Substitutions in a nanobody directed at a Chloroflexota DUF5678 domain-containing protein

The target was a DUF5678 domain-containing protein from Chloroflexota, with the sequence MTDVMAMYKDKATRQAFISKGLEIYNSLKAQLEPAHNGEIVAIEPNSGDHVVGKTLGKADKAMFQKHPDTWVLFVRIGQPDANIPLKTW

The starting binder was a nanobody, numbered here sequentially along its chain: QVQLVESGGGLVQAGGSLRLSCAASGSIDDIFAMGWYRQAPGKQRELVAVISSSGRTKYADSVEGRSTISSDNAKNTVYLQLSSLKPEDTAVYYCNAGAFLSLSSGGEYDYWGQGTQVTVSS

Computed backbone of the complex, before any changes:
Amino acid sequence: MTDVMAMYKDKATRQAFISKGLEIYNSLKAQLEPAHNGEIVAIEPNSGDHVVGKTLGKADKAMFQKHPDTWVLFVRIGQPDANIPLKTW
Amino acid sequence: QVQLVESGGGLVQAGGSLRLSCAASGSIDDIFAMGWYRQAPGKQRELVAVISSSGRTKYADSVEGRSTISSDNAKNTVYLQLSSLKPEDTAVYYCNAGAFLSLSSGGEYDYWGQGTQVTVSS
Repeated sequence: MTDVMAMYKDKATRQAFISKGLEIYNSLKAQLEPAHNGEIVAIEPNSGDHVVGKTLGKADKAMFQKHPDTWVLFVRIGQPDANIPLKTW
Repeated sequence: QVQLVESGGGLVQAGGSLRLSCAASGSIDDIFAMGWYRQAPGKQRELVAVISSSGRTKYADSVEGRSTISSDNAKNTVYLQLSSLKPEDTAVYYCNAGAFLSLSSGGEYDYWGQGTQVTVSS
């Protein structure tokens, strides 16, 4: 599952993508926490765009409309160690 | 933490159809996708179909046009409808789920069902 949808098995590339997305998360943190804790933020690291959804599916759907077929970091608000890069598709 | 139970496998003649089911239970709120893999004797496990939590689907080339993956979110169940079955579709079919809580390198990001045998006779 994750090997089909998750970002590359190249650890360095995946870690760089995650780090870039988490820098953007940290810049948004004051507006995201605690108000949206437990929700999902989708972050596109190249543009810096983000969307918040109550579920992963809602965040993915909203981000797809802005950035179809694009790698996006999904982060659980309030628990940023819970994150995954997924391609909108 | 996520339990997957498959059903619906069996013996079917070539050209026939089967519907496989996979029910998820446990910590299901963090599931981002569910899907089906298959493994024939002496071969590596391969993807068949996947459906994301947003409802988008992807199929292996070998089954595209002959399979449909769908979900019933109220029941936390995904279905794989296989049609126009061929003897080369004979395999053990495994349900798989990916979840946030399994992001550790320790391998808890993928959950697997027990497998259900599909046998296509000519």

All structures and effects on binding were computational predictions, and none was measured.

Round 1 gave the binder methionine in place of Phe32 and serine in place of Ala33 in CDR1, with aspartate in place of Ser54 in CDR2. The variant was predicted to bind far less strongly than the starting design, which remained the template, the best design so far. Phe32 had rested against target Met1, Met5, Leu56, Ile84 and Leu86, Ala33 against the same methionines, and Ser54 had hydrogen-bonded to target Asp60. The variant could not be placed reliably, but an aspartate beside Asp60 may have introduced charge repulsion.

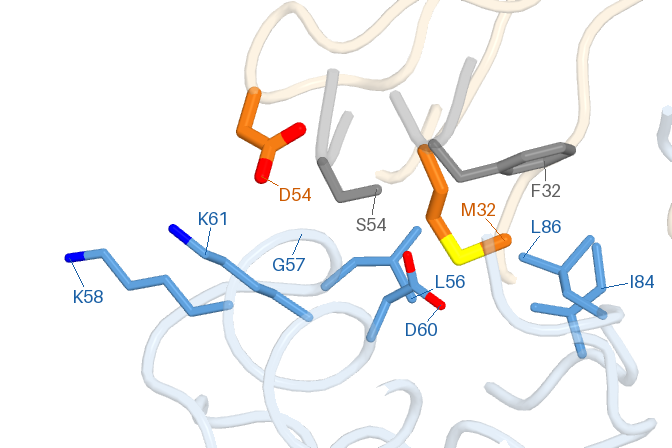
Methionine in place of Phe32 and aspartate in place of Ser54, with old side chains gray, new ones orange and target residues, including Leu56, Asp60 and Ile84, blue. Only one of the repeated predictions is pictured each time, with dashes for its possible hydrogen bonds; a bond that most other predictions lack is treated as absent in the text.

Round 2 put proline in place of Ser52, threonine in place of Ser54 and leucine in place of Arg56, all in CDR2. Predicted affinity fell sharply. Ser52 had lain against target Trp89, while Arg56 had formed a salt bridge with target Asp60, contacted Phe64 and Trp89, and hydrogen-bonded to the Trp89 backbone. No dependable binding geometry emerged, although leucine could have supplied neither polar interaction.

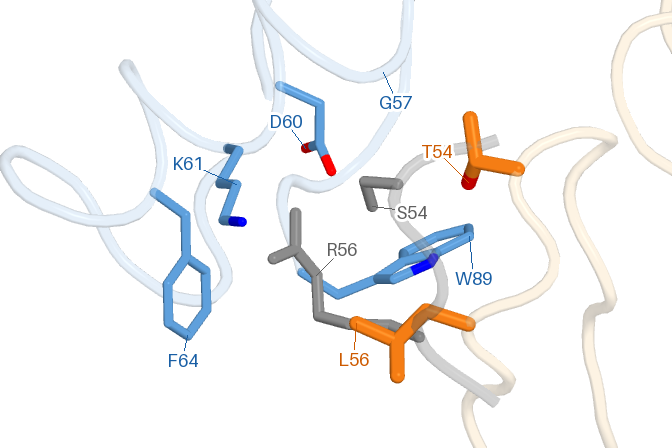
Leucine in place of Arg56 and threonine in place of Ser54, with target Asp60, Phe64 and Trp89.

In round 3, leucine in place of Phe100 and aspartate in place of Gly107, both in CDR3, improved predicted affinity, and the variant became the template. Leu100 kept phenylalanine's contacts with target Leu56, Ala82 and Ile84, exchanged Ile40 for Asn83, and hydrogen-bonded to Arg76 through its own backbone. Asp107 only grazed target Tyr8 and Arg14, where glycine had made no lasting contact. Binder Tyr109 gained a hydrogen bond to the target Asn83 backbone, suggesting that the loop had settled more favorably.

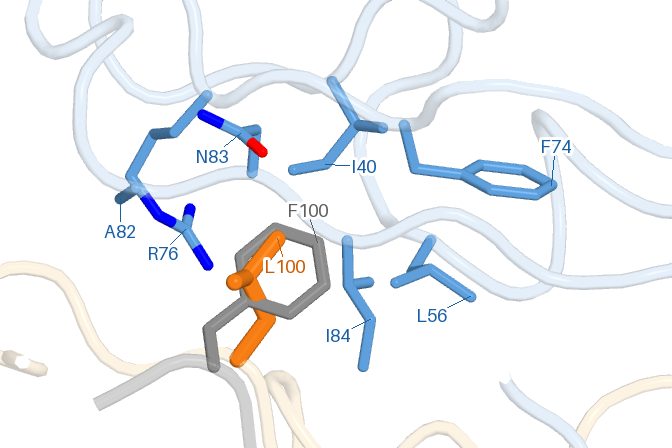
Leucine in place of Phe100, with target Leu56, Arg76, Ala82, Asn83 and Ile84.

The round 4 variant, with alanine in place of Ser52 and phenylalanine in place of Arg56, was predicted to bind much less strongly than the template. Both original residues had contacted target Trp89, and the new arrangement was uncertain. A phenyl ring might suit target Phe64 and Trp89, but it cannot reproduce an arginine side chain's hydrogen bonding.

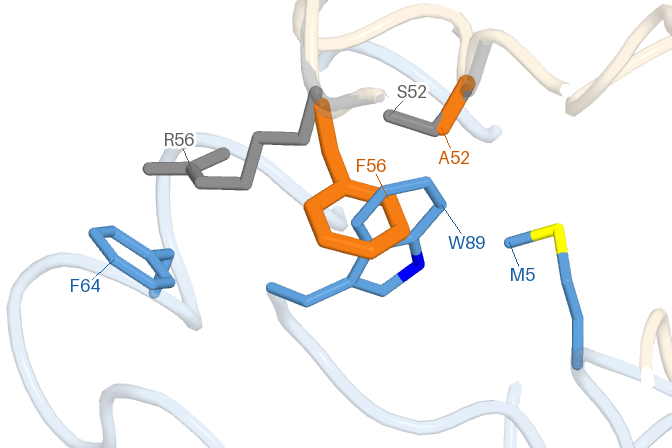
Phenylalanine in place of Arg56 and alanine in place of Ser52, overlaid on the template's pose with target Met5, Phe64 and Trp89.

Round 5 combined histidine in place of Arg56, methionine in place of Leu100 and glycine in place of CDR3 Ser102. Computed affinity fell. His56 still touched target Trp89 but lost the backbone hydrogen bond and the Phe64 contact. Met100 reached additionally to target Ile40, Phe74 and Val75 but lacked the bond to Arg76, and position 102 stayed peripheral. The wider nonpolar contact apparently did not compensate for the losses.

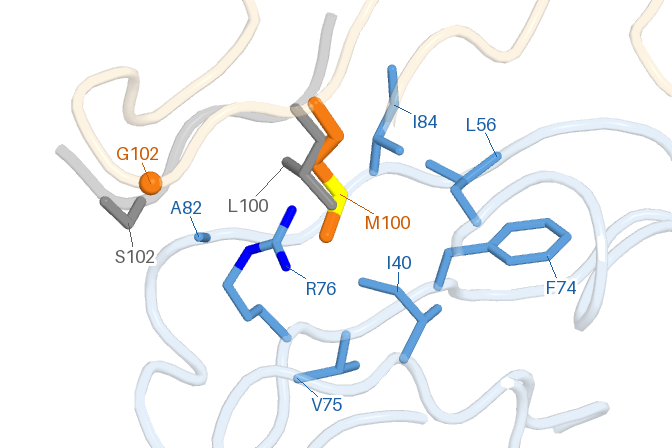
Methionine in place of Leu100 and glycine in place of Ser102, with target Ile40, Phe74, Val75 and Arg76.

In round 6, tryptophan in place of CDR1 Asp29 and valine in place of Leu100 weakened predicted affinity. Trp29 lay against target Arg76, whereas aspartate had merely brushed Thr55, but Val100 retained only Ile84 among leucine's partners. The binder shifted, and its framework residues Tyr37 and Leu47 lost contacts with target Asp3 and Val4. Valine was plausibly too short for this site, though the bulky tryptophan could also have caused the movement.

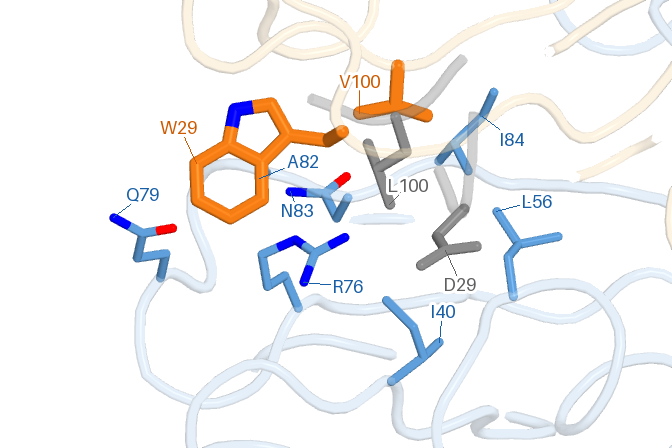
Valine in place of Leu100 and tryptophan in place of Asp29, with target Leu56, Arg76 and Ile84.

Round 7 introduced glutamate in place of CDR1 Gly35 and isoleucine in place of Arg56. This variant was expected to bind far less strongly than the template. Gly35 had been at the edge of contact with target Met1, and the new contacts could not be established. A charged side chain may have been hard to accommodate there, while isoleucine removed arginine's hydrogen-bonding group from beside target Trp89.

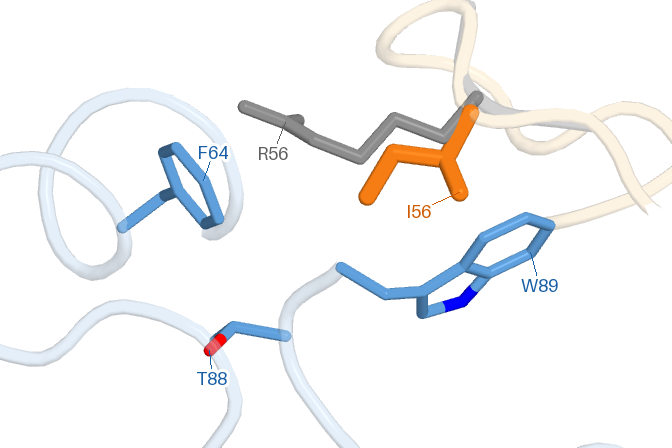
Isoleucine in place of Arg56, overlaid on the template's pose with target Phe64, Thr88 and Trp89.

Round 8 altered CDR3, with glutamine in place of Asn96, tyrosine in place of Leu100 and isoleucine in place of Tyr109. Modelled affinity dropped steeply. Asn96 and Tyr109 had hydrogen-bonded to the target backbone at Met1 and Asn83, respectively. Disrupting those bonds or crowding the leucine site could have been responsible, but no trustworthy structure was available to distinguish them.

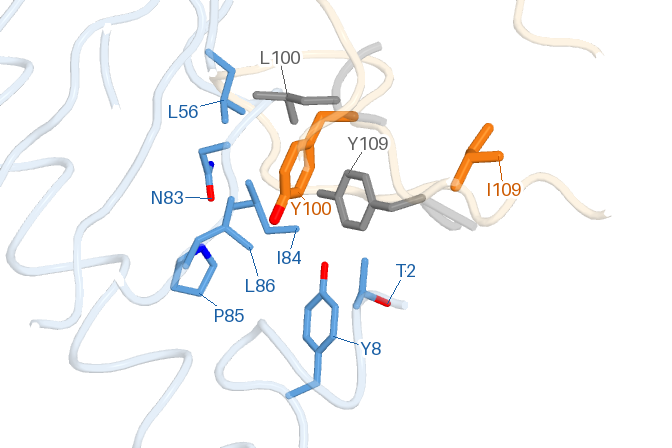
Tyrosine in place of Leu100 and isoleucine in place of Tyr109, overlaid on the template's pose with target Thr2, Leu56, Asn83 and Ile84.

In round 9, leucine in place of Val50 and tyrosine in place of Lys58, both in CDR2, lowered predicted affinity. Both original residues had rested on target Trp89, and Val50 also on Met1. The variant's placement was unresolved, so crowding around the tryptophan by bulkier side chains remained only a possibility.

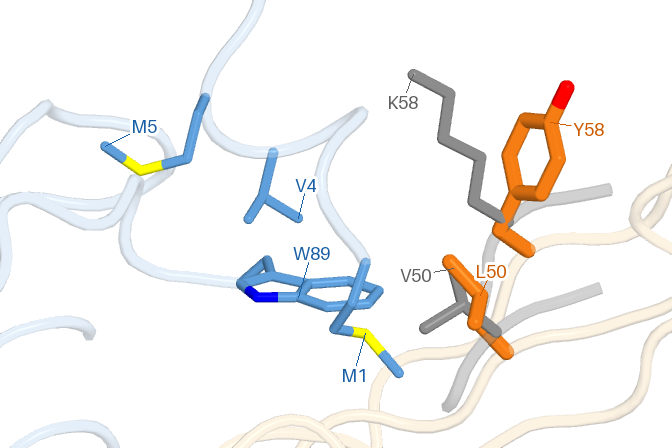
Leucine in place of Val50 and tyrosine in place of binder Lys58, with target Met1, Val4, Met5 and Trp89.

Round 10 tested leucine in place of Phe32, alanine in place of Ser52 and glycine in place of CDR3 Leu101. The variant was predicted to bind more strongly and became the template. Leu32 kept target Leu56, Ile84 and Leu86 and added Phe74, while Ala52 stayed against Trp89. Leu101 had scarcely reached target Ala82, but Gly101 made a backbone-to-backbone hydrogen bond with Asn83, perhaps permitted by glycine's flexibility.

The binder also moved, its Ser53 hydrogen-bonding to the target Gly57 backbone and its Ser54 settling against Gly57 and Asp60, as its Ala33 and Tyr37 gave up contacts near the target's N-terminus. The tolerance of Ala52 here suggested that replacing Arg56 had been the main liability in round 4.

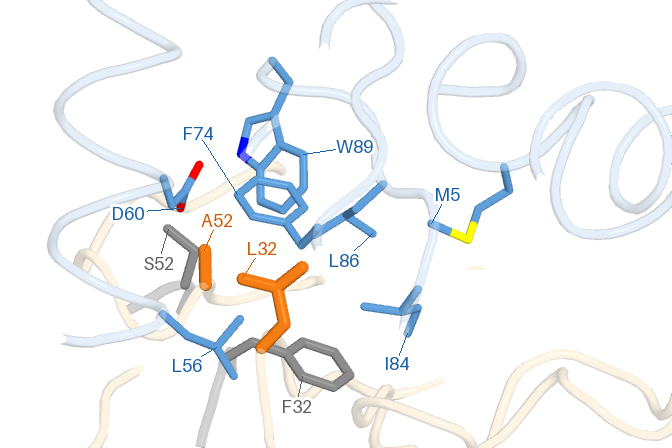
Leucine in place of Phe32 and alanine in place of Ser52, with target Leu56, Phe74, Leu86 and Trp89.

Round 11 put isoleucine in place of Lys58 and tyrosines in place of Gly106 and Asp107. Predicted affinity fell far below the template's. Binder Lys58 had contacted target Val4 and Trp89, and the CDR3 backbone at 106 and 107 had hydrogen-bonded to target Arg14. The complex was poorly defined, but the large rings may have distorted this stretch, which also lost a negative charge near Arg14.

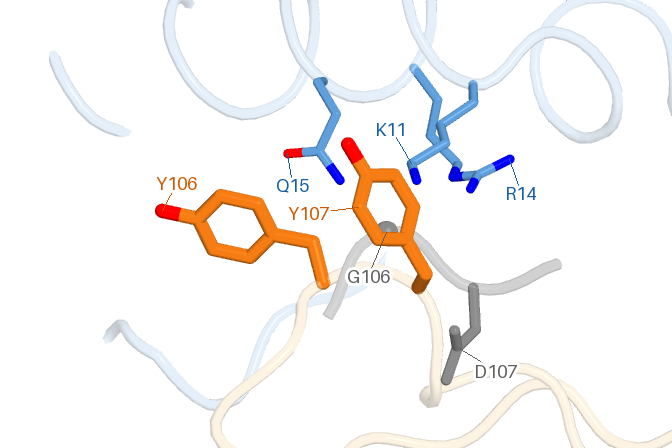
Tyrosines in place of Gly106 and Asp107, overlaid on the template's pose with target Lys11, Arg14 and Gln15.

In round 12, isoleucine in place of Leu32 and valine in place of Arg56 greatly weakened computed affinity. In this template Arg56 formed a salt bridge with target Asp60, which valine could not maintain. Isoleucine, branched nearer the backbone, may also have fitted leucine's nonpolar site poorly, although the variant's contacts were too uncertain to tell.

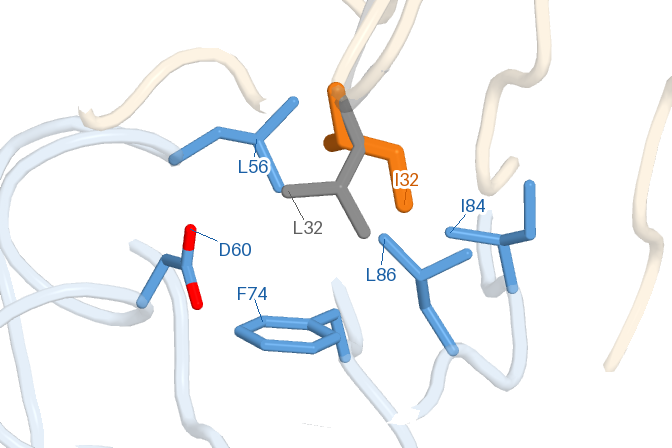
Isoleucine in place of Leu32, overlaid on the template's pose with target Leu56, Phe74, Ile84 and Leu86.

The round 13 variant carried tyrosine in place of Leu32 and glutamate in place of CDR3 Gly98. It was predicted to bind more strongly than the template and replaced it. Tyr32 kept target Phe74 and Leu86, relinquished Leu56 and Ile84, and both touched and hydrogen-bonded to Asp60. Binder Arg56 regained its bond to the target Trp89 backbone, and binder Tyr109 reached target Pro85. Glu98, like glycine, made only marginal contact, so tyrosine, pairing a nonpolar ring with a hydroxyl, was the likelier contributor, though it was not tested alone.

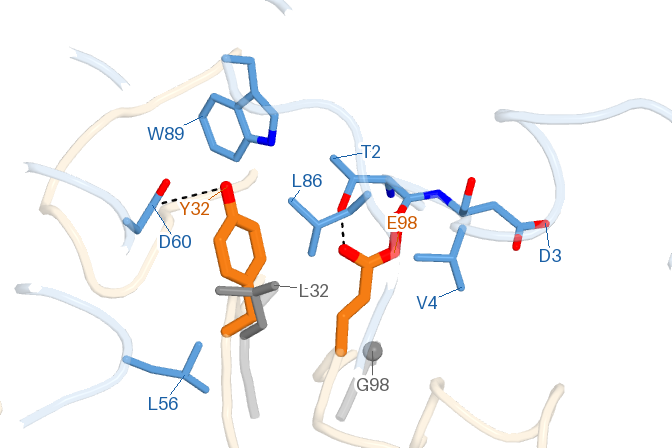
Tyrosine in place of Leu32 and glutamate in place of Gly98, with target Val4, Leu56, Asp60 and Leu86.

With isoleucines in place of Tyr32 and Arg56 in round 14, predicted affinity declined sharply. Both original side chains had engaged target Asp60. The variant had no reliable orientation, but the substitutions probably deprived that carboxylate of polar partners.

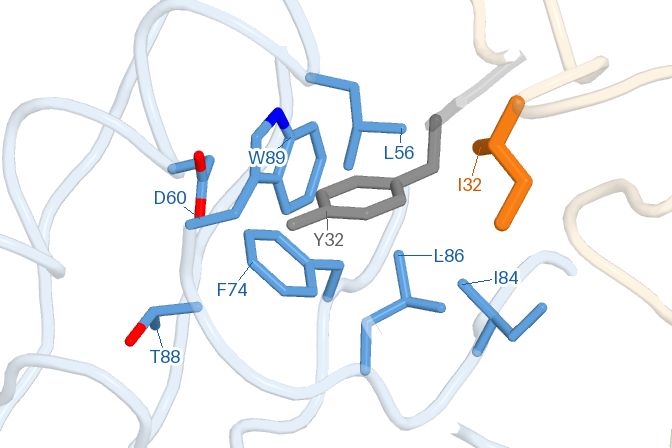
Isoleucine in place of Tyr32, with target Asp60, Phe74, Leu86 and Trp89.

In round 15, valine in place of CDR1 Ile31 and aspartate in place of Gly101 severely weakened predicted affinity. Val31 lost a faint contact with target Leu56. Asp101 only skimmed target Ala82 and lacked the backbone bond to Asn83, and binder Tyr32 lost contact with target Phe74. Since neither leucine nor aspartate at 101 made the Asn83 bond, it may have required a conformation favored by glycine.

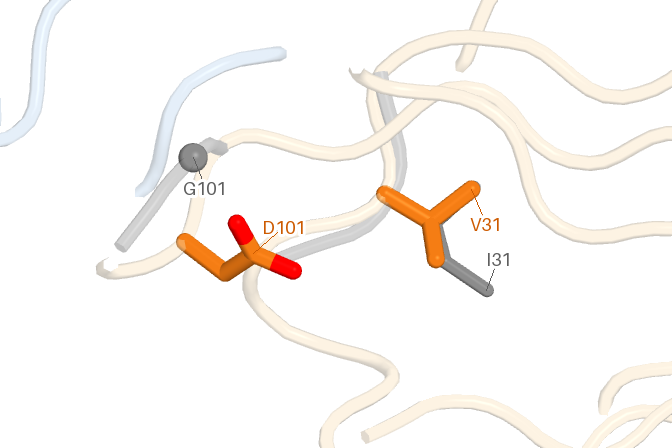
Aspartate in place of Gly101 and valine in place of Ile31, with the template overlaid on the variant's pose and no target residue near enough to draw.

Round 16 brought aspartate in place of Tyr32 and asparagines in place of Arg56 and CDR3 Leu103. The variant was expected to bind much less strongly than the template. Leu103 had lain against target Asp81, and Tyr32 and Arg56 had spanned Asp60 and nearby nonpolar residues. The new interface could not be resolved, but short polar side chains probably sacrificed that packing, and Asp32 may have repelled target Asp60.

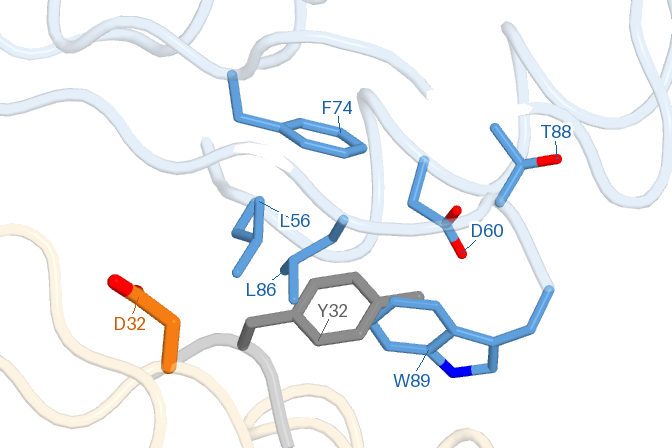
Aspartate in place of Tyr32, with target Leu56, Asp60, Phe74 and Leu86.

The best design overall came from round 13 and was predicted to bind far more strongly than the starting nanobody, with a confidently modelled interface. It carried Tyr32, Ala52, Glu98, Leu100, Gly101 and Asp107, in the sequence QVQLVESGGGLVQAGGSLRLSCAASGSIDDIYAMGWYRQAPGKQRELVAVIASSGRTKYADSVEGRSTISSDNAKNTVYLQLSSLKPEDTAVYYCNAEALGSLSSGDEYDYWGQGTQVTVSS

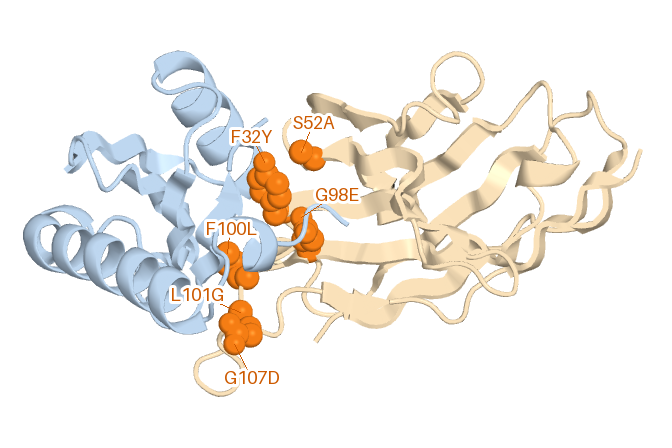
The whole final complex, with the target pale blue, the binder pale orange and side chains differing from the start as orange spheres.

Taken together, the predictions favored a binder that surrounded target Asp60 with hydrogen-bond donors, here Tyr32, Ser54 and Arg56, while covering the adjacent nonpolar surface. The Tyr32 ring met target Phe74 and Leu86, and binder Val50, Ala52, Arg56 and Lys58 gathered around target Trp89. In CDR3 they favored a medium-sized aliphatic residue, leucine, at 100, glycine at 101 for backbone pairing with target Asn83, and a tyrosine ring at 109 against target Ile84 and Pro85. Acidic residues suited the basic sites, with final salt bridges from binder Asp30 to target Arg76 and from binder Asp107 to target Lys11 and Arg14.

The predictions disfavored every variant lacking Arg56, as well as those with methionine, valine or tyrosine at 100, aspartate at 32, 54 or 101, or bulky hydrophobic replacements at 50 and 58. Because substitutions were always made in combination, each of these single-position preferences remained an inference.